Interviewer: The target is a DUF6438 domain-containing protein from Flavobacterium: MRKAILLIIITQFLANCSSGKINSRFEKMIFHTSKCFGTCPEYHLELNQNKKIKLYIEKAYQNYKIDSTRIGFYRGKLDKETYNEFLSILEKIDLEKSGTKAPPVEPNTITLSEGSQLTLILYIDNKRKPMRYIYPAGLMQDLMAFLYKISKDKSLTKVNEKLEIESLN

The starting binder is this nanobody: QVQLVESGGGLVQAGGSLRLSCAASGSNFEDYSPGWYRQAPGKQRELVAAINNFGEIKYADSVKGRFTISRDNAKNTVYLQMNSLKPGDTAVYYCNLFLSSEFLLETYWGQGTQVTVSS

Numbering each chain sequentially, how does the nanobody sit?

Designer: Its CDR2 covers the target's F37 and T39, in a loop, and reaches Y61. CDR3 stretches from that loop to a helix bearing A145 and Y148, while CDR1 touches the target's Y64. All structures and binding outcomes here are computed predictions, and none has been measured.

Interviewer: Take the binder mutations D31V and F54V. What do the original residues touch?

Designer: D31 in CDR1 rests on the target's Y64, and F54 in CDR2 on T39, Y61 and I66. The pair is expected to make little difference. V31 still meets Y64, while V54 has no steady partner, so the phenylalanine's contacts may be dispensable.

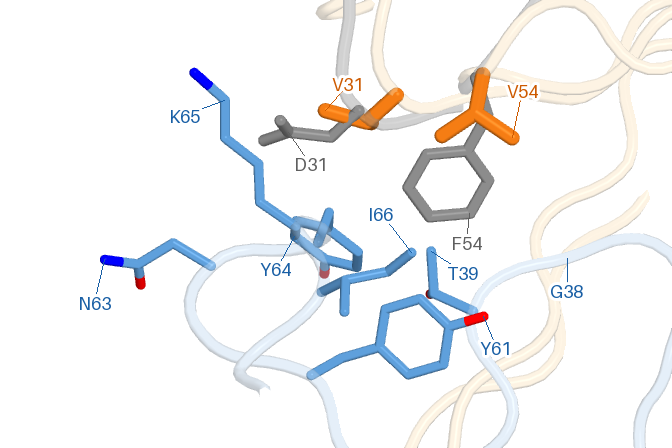
F54V and D31V near T39, Y61, Y64 and I66, with old side chains gray, new ones orange and target residues blue. The close-ups each come from a single predicted structure, whose polar contacts are dashed; the text follows the consensus of the predictions, so the two can differ.

Interviewer: What about N52F with E56V, in CDR2?

Designer: N52 lies against the target's F37 and hydrogen-bonds to its backbone; E56 only grazes it. These mutations are expected to hurt badly. No reliable pose emerges, but a bulky ring may fit poorly where a small polar group meets the backbone.

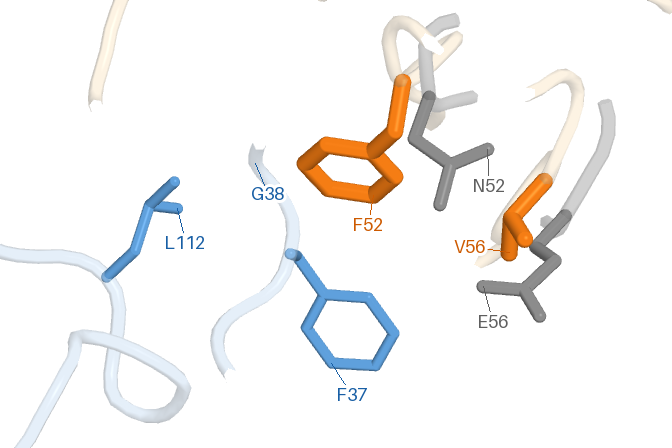
N52F and E56V beside target F37, G38 and L112.

Interviewer: And L105F with T107I, in CDR3?

Designer: L105 leans on the target's Y135, and T107 brushes T111. This variant is expected to hurt. Its placement is uncertain, leaving no contacts to explain why.

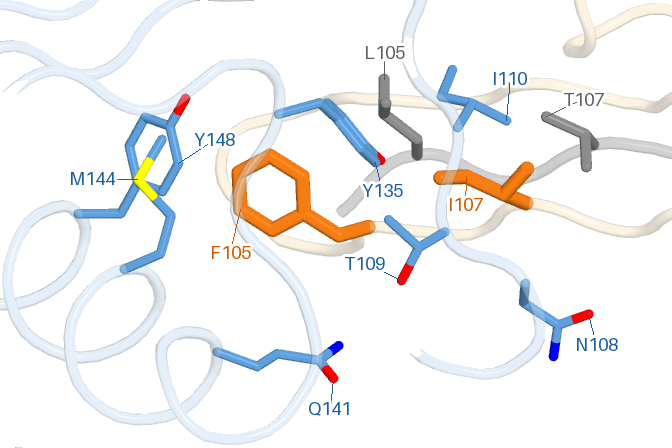
L105F and T107I near target I110, Y135 and Q141.

Interviewer: How does A50R with N52I fare?

Designer: Both original CDR2 residues sit against the target's F37. I expect the pair to hurt. The model cannot place it confidently; arginine may crowd F37, and isoleucine cannot supply asparagine's side-chain hydrogen bond.

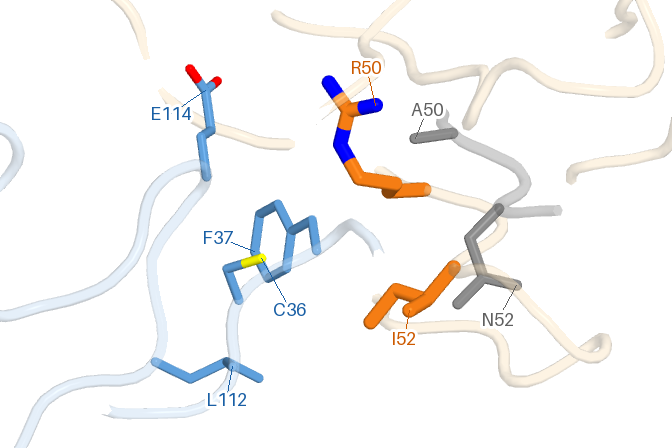
A50R and N52I around target F37, L112 and E114.

Interviewer: Suppose we combine S33Y, F54A and E102F.

Designer: S33 in CDR1 skims the target's G38, and F54 covers T39, Y61 and I66. E102 in CDR3 contacts P41 and Y148 and forms a salt bridge with K152. Together the mutations are expected to hurt. With no dependable pose, I cannot separate the added bulk from the lost contacts.

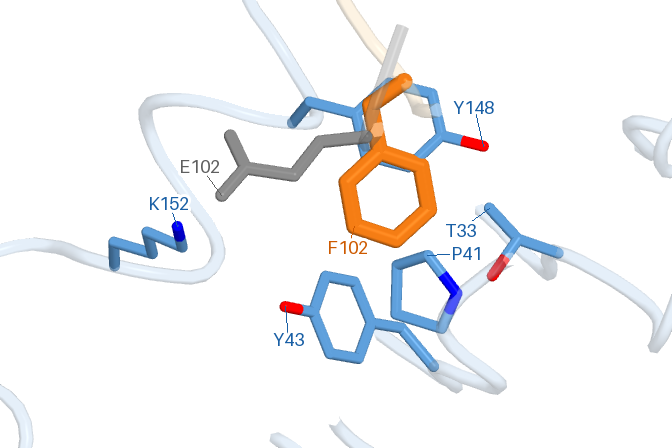
E102F near target P41, Y148 and K152, with the variant laid onto the earlier design's pose.

Interviewer: What happens with S100N and F103L in CDR3?

Designer: S100's backbone hydrogen-bonds to the target's T39, and F103 rests on A145 and Y148. This pair is expected to help, and becomes the current lead. N100 nestles against C36 and C40, with a backbone bond to T39. L103 adds P136 and M144 to its partners, and the binder's S101 gains contacts with T39 and Y64. Leucine may fit the helix face better than a flat ring, though either mutation could be responsible.

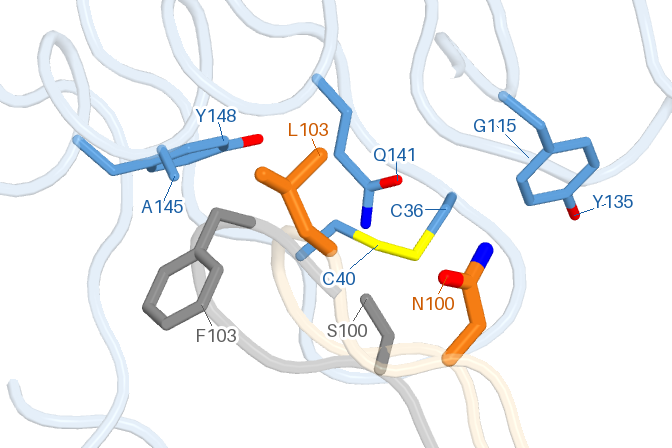
F103L and S100N among target C36, C40, A145 and Y148.

Interviewer: From there, what about S33A and N100G?

Designer: In the current lead, S33 touches the target's F37 and bonds to its backbone, while N100 contacts C36, C40 and T39. Trimming them is expected to hurt. A33 loses the hydrogen bond. G100 keeps backbone bonds to T39 but leaves the cysteines, and the binder's S101 loses T39 and Y64. The removed side chains probably help seat the loops.

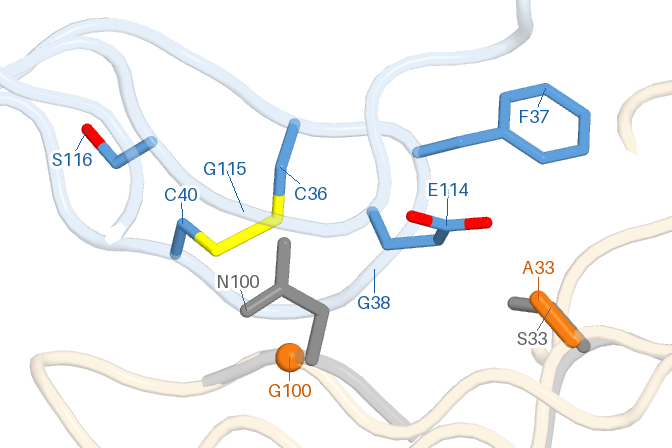
N100G and S33A beside target C36, F37 and C40.

Interviewer: Consider F54L, F98L and E102P.

Designer: F54 lies over the target's T39, Y61 and I66. F98 in CDR3 hardly reaches T111 and Y135, and E102 retains P41, Y148 and its K152 salt bridge. The combination is expected to help greatly, so all three carry forward. The pose shifts: L54 meets T39 and Y61, L98 settles on T111, and P102 lies against C40 and Y148. The binder's D31 now hydrogen-bonds to Y64. Proline may stiffen CDR3 usefully, but no mutation earns the credit alone. The salt bridge appears dispensable.

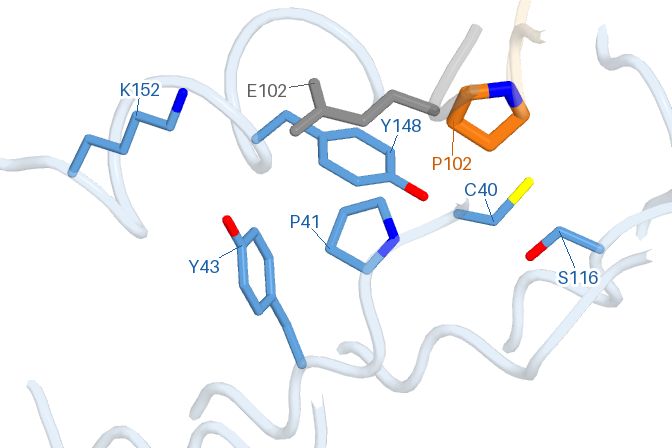
E102P near target C40, P41, Y148 and K152.

Interviewer: And N53V with S101H?

Designer: N53 in CDR2 hydrogen-bonds to the target's T39 and touches Y64; S101 now just grazes C40 and Y135. These are expected to help, and join the current lead. V53 stays on Y64, while H101 only skims Y135. The binder's framework Y37 gains the target's I110, and L98 gains E114. Valine may suit the tyrosine ring, or the benefit may come from those indirect adjustments.

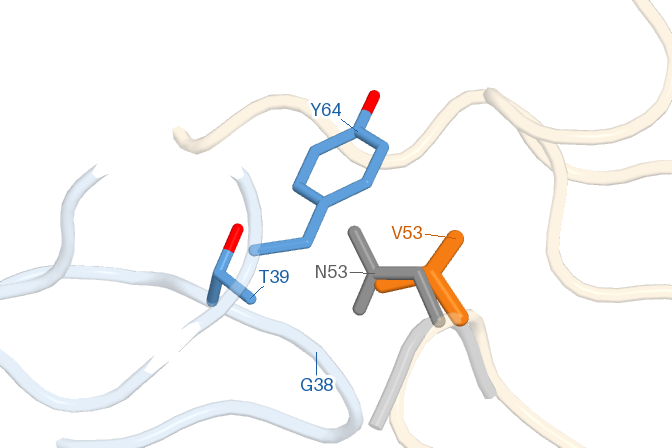
N53V beside target G38, T39 and Y64.

Interviewer: What do N100L and L104K do?

Designer: N100 now hydrogen-bonds to both the backbone and side chain of the target's T39. L104, also in CDR3, brushes Y135 and Q141. The variant is expected to hurt substantially. L100 touches C36 without those bonds, and K104 contributes little contact. Losing the polar link to T39 is a plausible cause.

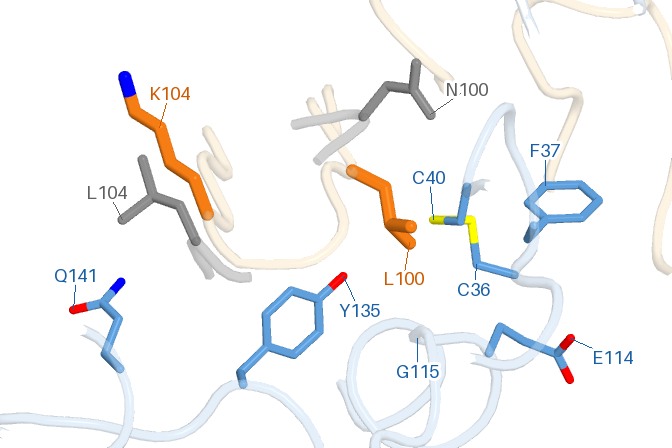
N100L and L104K near target C36, C40, Y135 and Q141.

Interviewer: How about N52H and L54V?

Designer: N52 fits against the target's F37 and G38, and L54 against T39. I expect this pair to hurt a great deal. H52 keeps both partners and even bonds to G38's backbone, while V54 moves to Y64. The contacts don't readily explain so large a drop.

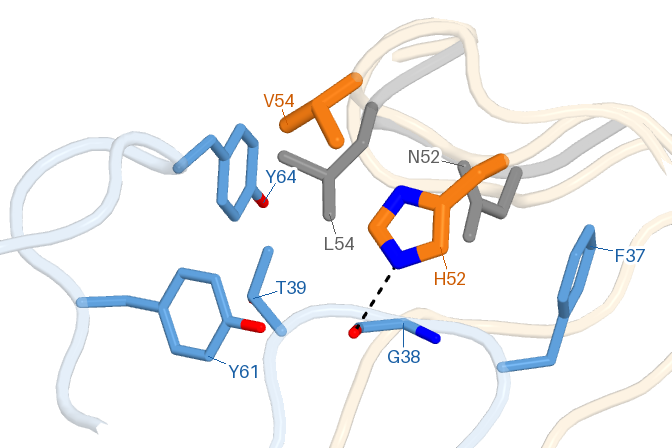
N52H and L54V around target F37, G38, T39 and Y64.

Interviewer: Take A50P, I51M and V53L, all in CDR2.

Designer: A50 touches the target's F37, I51 scarcely does, and V53 rests on Y64. The trio is expected to hurt. Each position keeps its partner, but the binder's K58 loses a salt bridge with the target's E114. Proline might distort the backbone supporting CDR2.

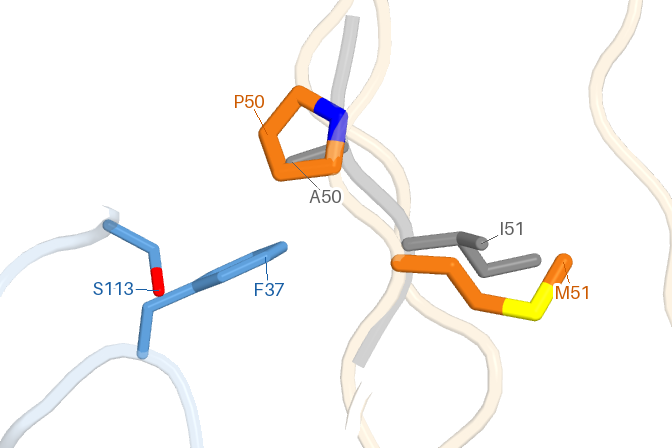
A50P and I51M near target F37 and S113.

Interviewer: What of N52L, P102T and L103Y?

Designer: N52 meets the target's F37 and G38, P102 meets C40 and Y148, and L103 covers P136, M144, A145 and Y148. Changing all three is expected to hurt severely. No trustworthy pose results. Tyrosine may be too large and polar for that hydrophobic patch, but the cause is unresolved.

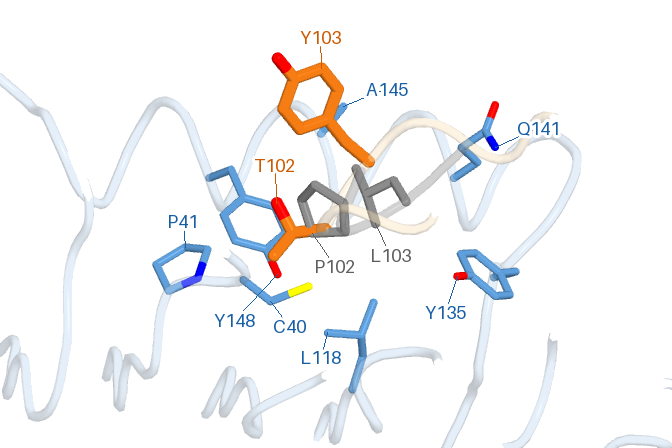
L103Y and P102T near target C40, A145 and Y148, with the variant laid onto the earlier design's pose.

Interviewer: And V53S, N100Q and L105N?

Designer: V53 contacts the target's Y64, N100 bonds to T39, and L105 rests on Y135. This set is expected to hurt heavily. The binder shifts, S53 nearly loses Y64, and N105 stays on Y135. Q100 trades T39 for bonds to Y135 and the backbones of F37, G38 and E114. Its extra length may pull CDR3 out of register despite the new bonds.

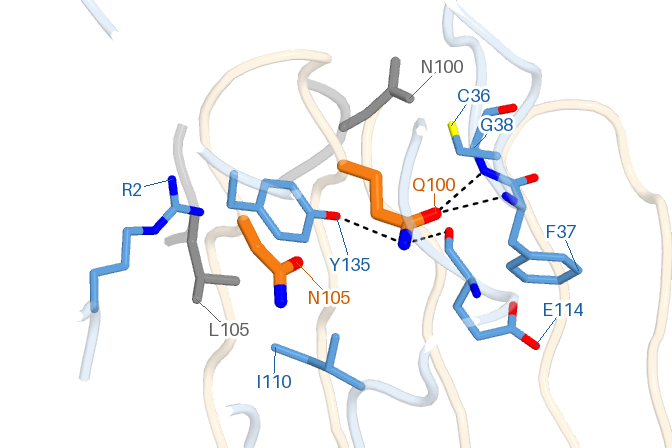
N100Q and L105N among target F37, G38, E114 and Y135.

Interviewer: What follows from L98F with P102L?

Designer: L98 sits on the target's T111 and E114, and P102 on C40 and Y148. The pair is expected to hurt sharply. In a shifted pose, F98 moves to S113, L102 swaps C40 for P41, and the binder's D31 loses its bond to Y64. Larger side chains here probably disturb the close fit.

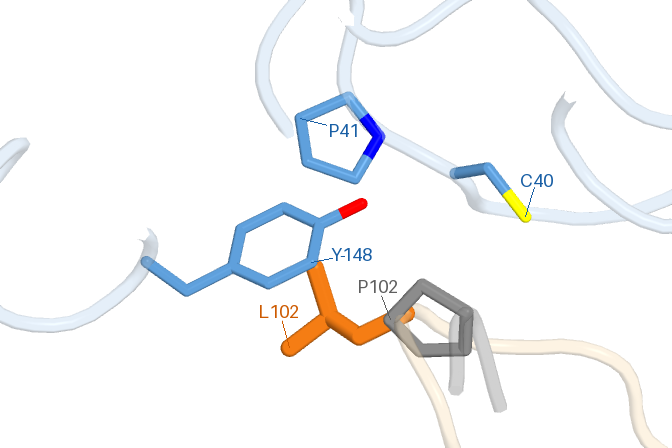
P102L beside target C40, P41 and Y148.

Interviewer: How about H101L and L103F?

Designer: H101 lightly touches the target's Y135, while L103 occupies the patch from P136 to Y148. These mutations are expected to hurt considerably. L101 makes only glancing contacts. F103 additionally reaches L118 and Q141, yet the binder's N100 loses its bond to T39's backbone and finds other partners. The ring may displace CDR3, although H101L could contribute.

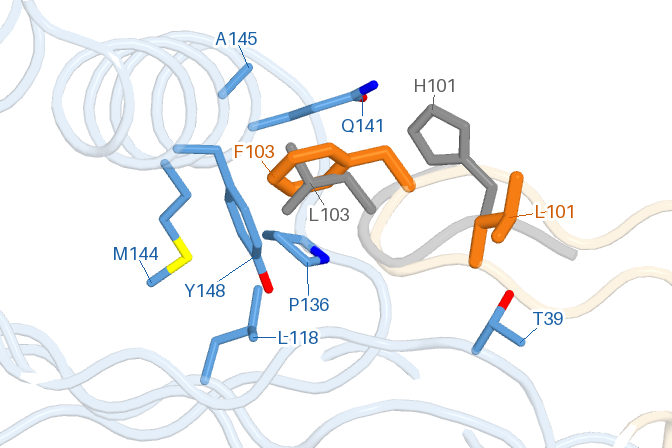
L103F and H101L near target T39, L118, M144 and Y148.

Interviewer: Which design comes out best overall?

Designer: The current lead, carrying N53V, F54L, F98L, S100N, S101H, E102P and F103L. It is predicted to bind far better than the start, with a confidently modelled interface.

Its sequence is: QVQLVESGGGLVQAGGSLRLSCAASGSNFEDYSPGWYRQAPGKQRELVAAINVLGEIKYADSVKGRFTISRDNAKNTVYLQMNSLKPGDTAVYYCNLLLNHPLLLETYWGQGTQVTVSS

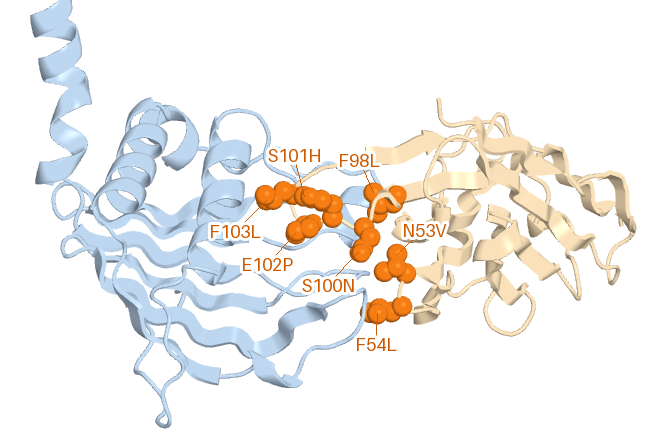
The final complex, with the target pale blue, the binder pale orange and side chains that differ from the start as orange spheres.

Interviewer: So what does this target want from a binder?

Designer: The predictions favor compact hydrophobic side chains in CDR3: L98 on the target's T111 and E114, P102 against C40 and Y148, L103 on the patch around M144 and A145, and L105 on Y135. They favor asparagine at binder position 100, bonding to T39. In CDR2, small A50 and N52 fit around the target's F37, V53 and L54 cover Y64 and T39, and K58 pairs with E114.

They disfavor replacing N52 or N100, enlarging P102, and putting aromatic rings at 98 or 103. Since the mutations come in groups, these preferences are inferences, but the modelled fit seems to matter more than added contacts.